Q: The target is a helix-turn-helix domain protein from Pseudomonadota: MTDTKTERLRQSDTLNPRPDAVTDPLFQDSEFFDPHDLLQVRYEMVRCAIRGAPLKEAAARFGLSVPTCVRVNRAFREGGLQGLVPQRRGPRGAHKVTPEILAFVQQYLDDHEPIGSRRLVPLIEARFGVRIHPRSLDKARAKKTAGRR

The starting design is a 63-residue minibinder: MNEKRINLLAKKLGISKEEFLSKLSKAKISKEDFESSLKKYEDNFEEVFEDLAEIFKIRFLEQ

Computed backbone of the complex, before any changes:
Amino acid sequence: MTDTKTERLRQSDTLNPRPDAVTDPLFQDSEFFDPHDLLQVRYEMVRCAIRGAPLKEAAARFGLSVPTCVRVNRAFREGGLQGLVPQRRGPRGAHKVTPEILAFVQQYLDDHEPIGSRRLVPLIEARFGVRIHPRSLDKARAKKTAGRR
Amino acid sequence: MNEKRINLLAKKLGISKEEFLSKLSKAKISKEDFESSLKKYEDNFEEVFEDLAEIFKIRFLEQ
């Protein structure tokens, strides 16, 4: 049970190696605010910083280095929640937008509220196991729409 | 209040309230524990609502 959660966090690269360094009150005696989950820890750090906490204080409260907090806050501003997941590798696994991916995107947008490519990329990754750069998806969608009158 | 928030989150995620609570239970998070956690956001729930829904999706639905 605990081992299953740890394995899921490890496989998604979101396992916090120092959960006991998280001292923020949100994470005390809470099952939901799990200090083992870097996504949750980094999100709450970012919220504190946005609300005006000095970055050194936020870093100490969430068991993170100041350089990490600078980097994470910037990544959140640029890419939202996806910026809070630790980067495993650079764009080495980047893929071209295939017709199958475009069909999935079209079906999703037909069935759901319209969302931009930044929000579509995680859905594509979940479905196909590949990471598409949002700019590549934008180019492919614009090309497909123009040819599809 | 917290029941309304759970309903809103489940609706945002496109799942039933029962499925929402079941996913939490499988992670050893009771309804009461989750409601207590929502209270810690206090007046800030509306600010975090969309992010919280996406976090829930990543943590509990995509695995």

Where do they meet?

A: The binder's third and fourth helices cover a target loop bearing Glu31, Phe32, Phe33 and Asp37, and a helical surface that includes Leu39, Tyr43, Glu44, Arg47, Arg51 and Leu81. Every structure and outcome here is computed, with nothing measured in a lab. Each trial mutates the best binder so far, called the baseline.

Q: Binder Leu38, in helix 3, has no steady target contact. With Leu38Met, is binding tightened or loosened?

A: Tightened, the prediction suggests, so this becomes the baseline. Met38 reaches target Phe32, probably because its longer, flexible chain can settle against the ring.

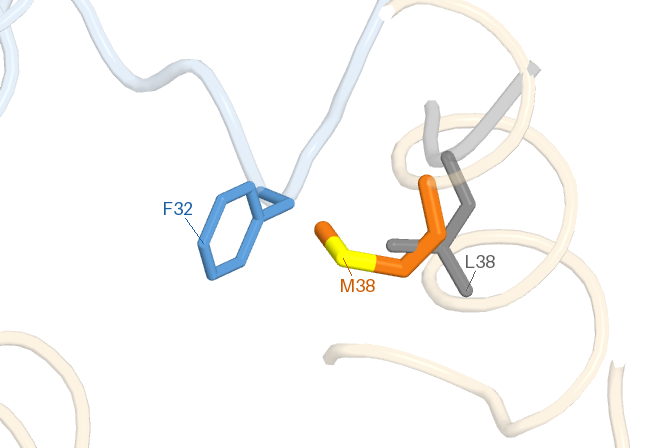
Leu38Met beside target Phe32, with the old side chain gray, the new one orange and the target's residues blue. Only one of the repeated predictions is pictured each time, with dashes for its possible hydrogen bonds; only those that persist from model to model count as bonds in the text.

Q: Binder Phe34, in the same helix, also rests against target Phe32. Does Phe34Ile reduce binding?

A: Yes, predicted binding drops sharply, and the binder cannot be placed reliably. A smaller, branched side chain apparently cannot replace the contact between aromatic rings.

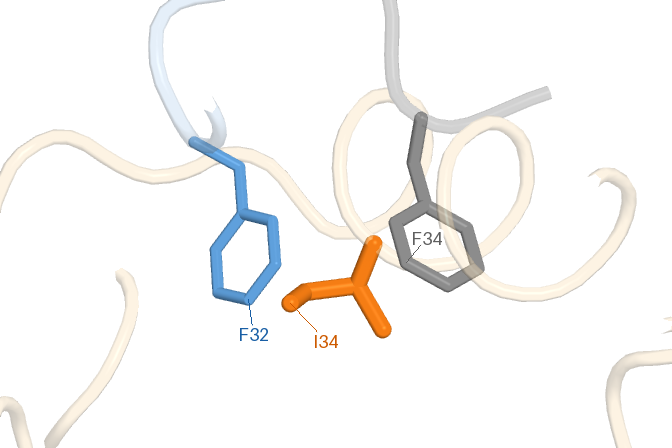
Phe34Ile beside target Phe32.

Q: In helix 4, binder Arg59 forms a salt bridge with target Asp37 and hydrogen bonds with target Arg8, Gln40 and the Phe32 backbone. Can Arg59Leu out-bind the baseline?

A: No, it is predicted to fall far short, with no dependable pose. Leucine's side chain has neither charge nor hydrogen-bond donors, which likely undoes that network.

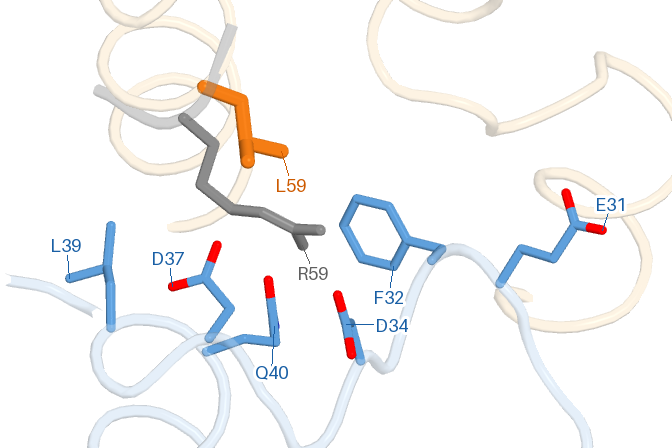
Arg59Leu laid onto the earlier pose, with target Glu31, Phe32, Asp34, Asp37, Leu39 and Gln40.

Q: Ile29, in a binder loop, lies against target Glu31 and Phe32. Does binding survive Ile29Val intact?

A: No, it weakens in the model. Valine touches the same residues but, one carbon smaller, may fill the space less well. Elsewhere, binder Asp51 loses target Leu81, and binder Arg59 comes near the like charge of target Lys5.

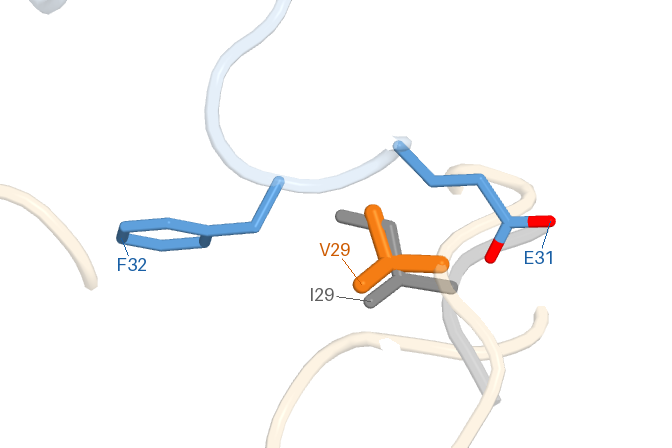
Ile29Val with target Glu31 and Phe32.

Q: Binder Tyr41, in helix 3, contacts target Phe33 and Arg47 and hydrogen-bonds to target Glu44. If the baseline acquires Tyr41Leu, which way does binding move?

A: Steeply downward, by prediction, leaving no trustworthy complex. The position seems to need tyrosine's broad ring, its hydroxyl or both.

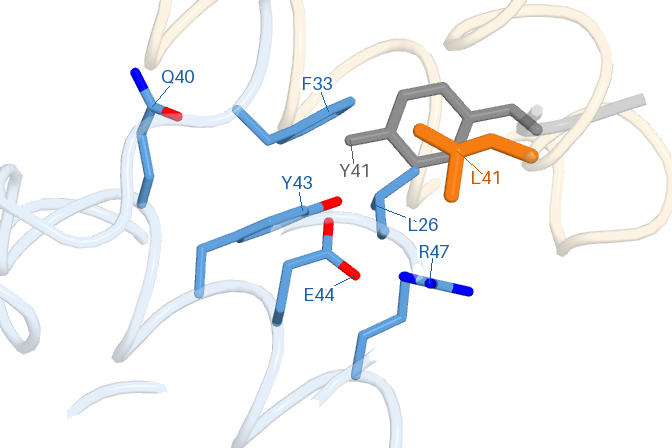
Tyr41Leu with target Leu26, Phe33, Gln40, Tyr43, Glu44 and Arg47.

Q: One turn back, binder Ser37 hydrogen-bonds to target Ser30 and touches target Phe32 and Phe33. Does Ser37Val tighten or loosen binding?

A: It loosens it greatly, as modelled. Valine still meets both rings but loses the hydrogen bond, and binder Met38 parts from target Phe32. A small polar side chain probably fits here where a branched one crowds its neighbors.

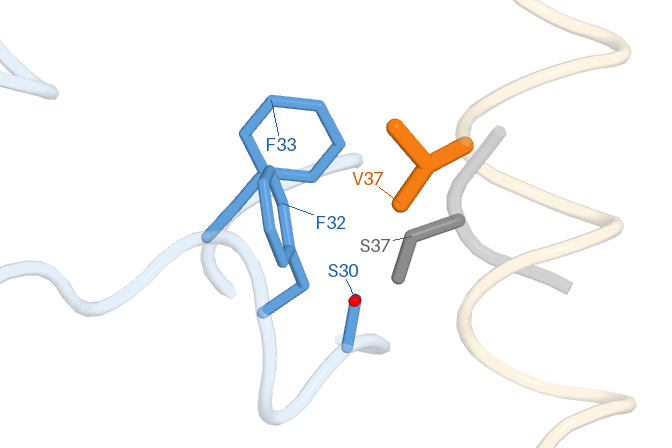
Ser37Val with target Ser30, Phe32 and Phe33.

Q: Binder Glu47, in helix 4, makes a salt bridge with target Arg51. Does Glu47Lys reduce binding?

A: Yes, the computed loss is large, and the binder's placement becomes uncertain. Reversing the charge presumably turns attraction into repulsion.

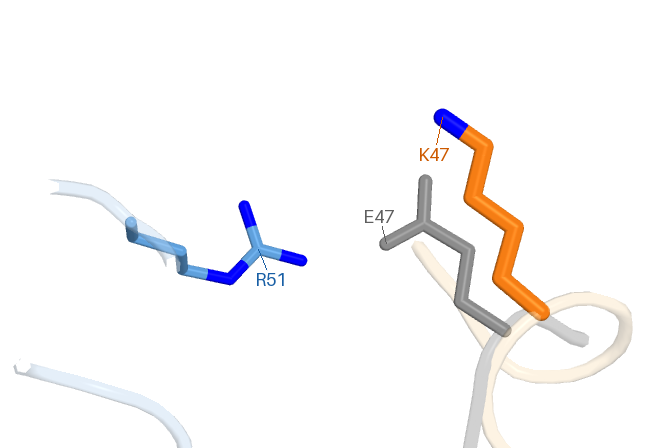
Glu47Lys laid onto the earlier pose, with target Arg51.

Q: Its neighbor, binder Val48, sits against target Arg47. Can Val48Met out-bind the baseline?

A: No, it falls well short in the prediction, which yields no convincing pose. Methionine may be too long for a space that suits compact valine.

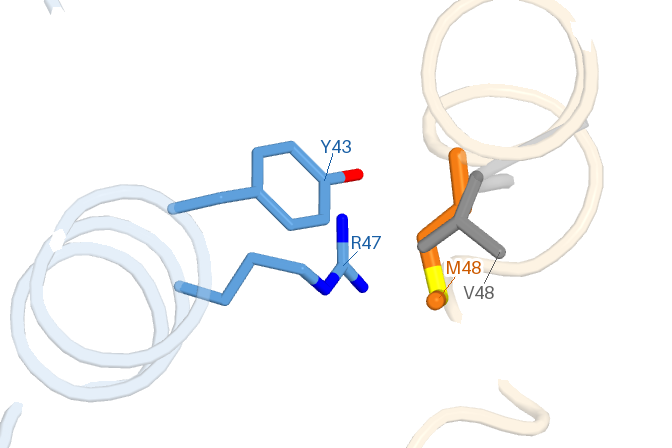
Val48Met with target Tyr43 and Arg47.

Q: Binder Asp33, in helix 3, hydrogen-bonds to the target backbone at Glu31 and Phe32. Does binding survive Asp33Tyr intact?

A: No, it is expected to weaken severely, and no reliable arrangement emerges. A bulky ring probably cannot reproduce those close bonds to the loop.

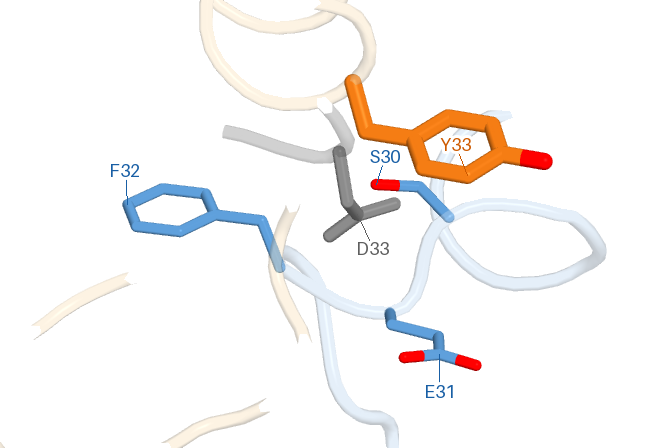
Asp33Tyr with target Ser30, Glu31 and Phe32.

Q: Binder Ile55, in helix 4, nestles among target Leu39, Tyr43 and Leu81. Which way would Ile55Met move binding?

A: Downward, the model suggests. Methionine keeps those partners and adds target Gln40, but binder Arg59 loses its bond to the target Phe32 backbone and its close fit against target Asp37. The longer chain may disturb that neighboring network.

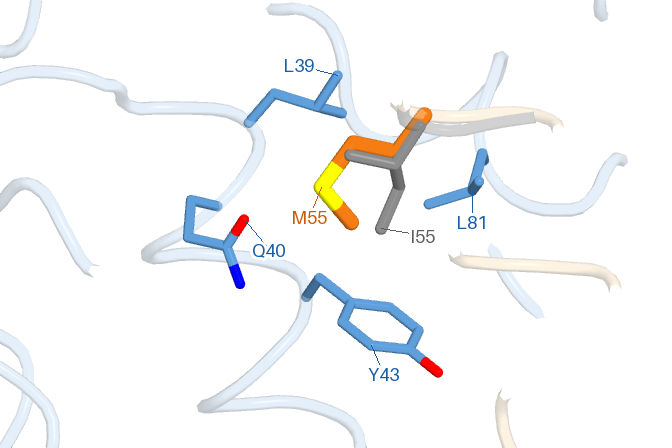
Ile55Met, the old binder laid onto the new pose, with target Leu39, Gln40, Tyr43 and Leu81.

Q: Binder Glu50, also in helix 4, makes no lasting target contact. With Glu50Asp, is binding tightened or loosened?

A: Seemingly neither, by prediction, so the baseline keeps Glu50. Aspartate retains the charge and likewise finds no partner, which may explain the tie.

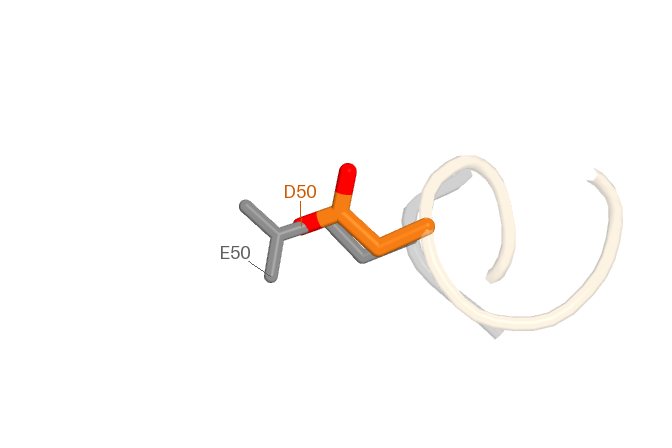
Glu50Asp, with no target residue close enough to draw.

Q: Binder Arg5, in helix 1, also lacks a steady target partner. Does Arg5Tyr reduce binding?

A: No, it increases predicted binding and joins Leu38Met in the baseline. Tyr5 has no steady target contact either. Elsewhere, binder Ser30 gains hydrogen bonds to target Glu31, while binder Lys40 leaves target Phe33. The effect looks indirect, and the contacts don't show how it arises.

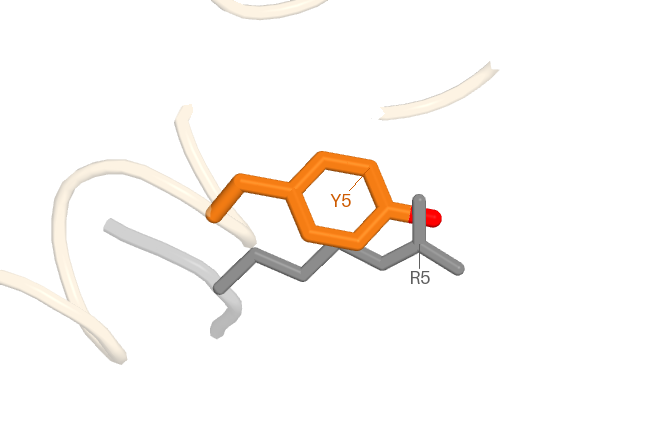
Arg5Tyr, with no target residue close enough to draw.

Q: Binder Glu54, in helix 4, leans on target Leu81. Can Glu54Tyr out-bind the baseline?

A: No, its computed binding falls short. Tyrosine touches the same leucine and adds no partner, so the contacts leave the loss unexplained.

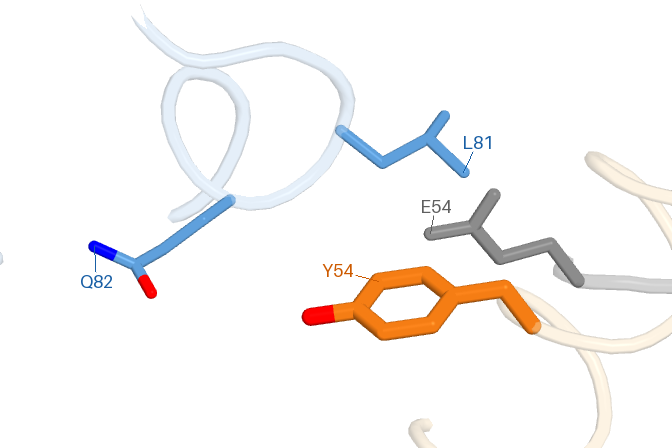
Glu54Tyr with target Leu81 and Gln82.

Q: Back in the loop, binder Ile29 still touches target Glu31 and Phe32. Does binding survive Ile29Asn intact?

A: No, modelled binding weakens greatly. Asparagine keeps only target Phe32, and binder Arg59 trades its hydrogen bonds with target Phe32 and Gln40 for one with target Thr14. Together with the valine trial, this suggests that position 29 needs both size and nonpolar character.

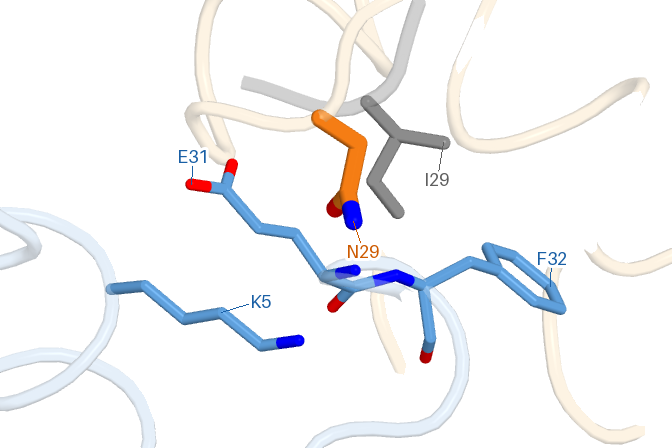
Ile29Asn with target Lys5, Glu31 and Phe32.

Q: Binder Asp33 bonds to the target backbone at Glu31 and Phe32, and now lies near that glutamate's negative charge. If the baseline acquires Asp33Asn, which way does binding move?

A: Upward, by prediction, and the mutation is carried forward. Asn33 bonds to the target backbone at Asp29 and Glu31 and touches target Ser30. Binder Met38 gains target Phe33, although binder Arg59 loses hydrogen bonds. Asparagine likely removes the repulsion while, unlike tyrosine, staying small enough to bond to the loop.

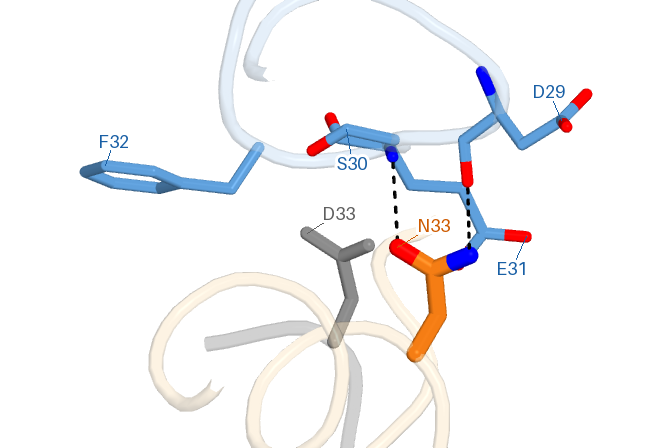
Asp33Asn with target Asp29, Ser30, Glu31 and Phe32.

Q: Binder Phe60, in helix 4, meets target Phe32. With Phe60Tyr, is binding tightened or loosened?

A: Neither, as far as the model shows, so Phe60 stays. Tyrosine keeps the ring contact and adds a hydrogen bond to target Lys5, which may merely replace bonds to water.

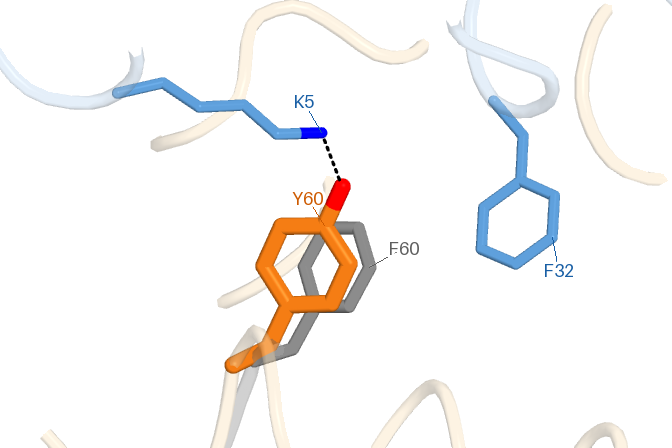
Phe60Tyr with target Lys5 and Phe32.

Q: Binder Arg59 now pairs with target Asp37, hydrogen-bonds to target Thr14 and touches target Leu39. Does Arg59Lys reduce binding?

A: Yes, the predicted reduction is large. Lysine keeps the salt bridge and the leucine contact, and bonds to target Gln40 instead of Thr14. Contacts shift elsewhere too, with binder Asn33 losing target Asp29 and Ser30. Since leucine also fares badly, arginine's reach and forked, hydrogen-bonding tip probably matter beyond its charge.

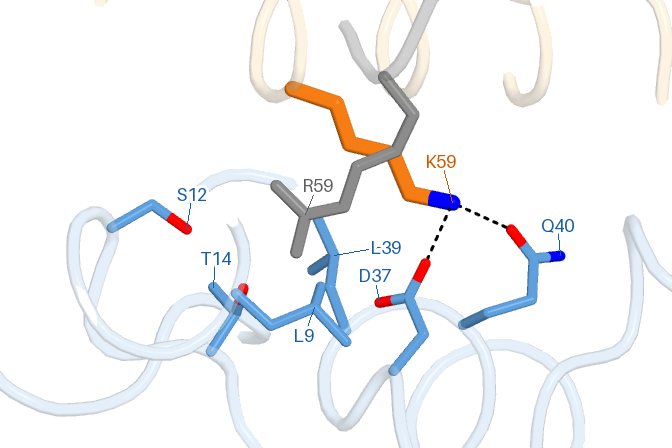
Arg59Lys with target Leu9, Ser12, Thr14, Asp37, Leu39 and Gln40.

Q: Which design is best overall?

A: Arg5Tyr/Asp33Asn/Leu38Met, which has a confidently modelled interface and is predicted to bind far better than the start: MNEKYINLLAKKLGISKEEFLSKLSKAKISKENFESSMKKYEDNFEEVFEDLAEIFKIRFLEQ

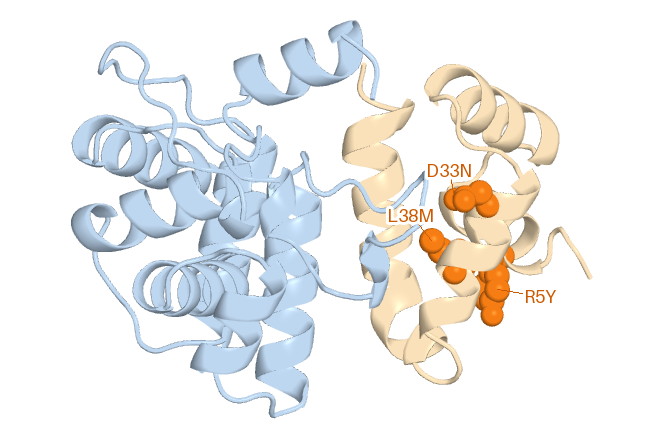
The final complex, target pale blue and binder pale orange, with the side chains changed by Arg5Tyr/Asp33Asn/Leu38Met as orange spheres.

Q: What does this target want from a binder?

A: The predictions favor nonpolar cover for target Phe32 and Phe33, supplied by binder Ile29, Phe34, Met38, Tyr41 and an aromatic ring at 60. Beside these, they favor small, neutral hydrogen-bonding residues, binder Asn33 and Ser37, to hold the target loop. Along helix 4, they prefer branched Val48 and Ile55, flanked by matched charges: binder Glu47 for target Arg51, and binder Arg59 for target Asp37. They also prefer binder Tyr5 to arginine and Glu54 to tyrosine, for unclear reasons.

In the binder, they argue against shrinking position 29 or making it polar, removing the ring at 34 or 41, adding bulk at 33, 37 or 48, lengthening 55 and reversing the charge at 47. At 59, even lysine is predicted to be a poor substitute for arginine.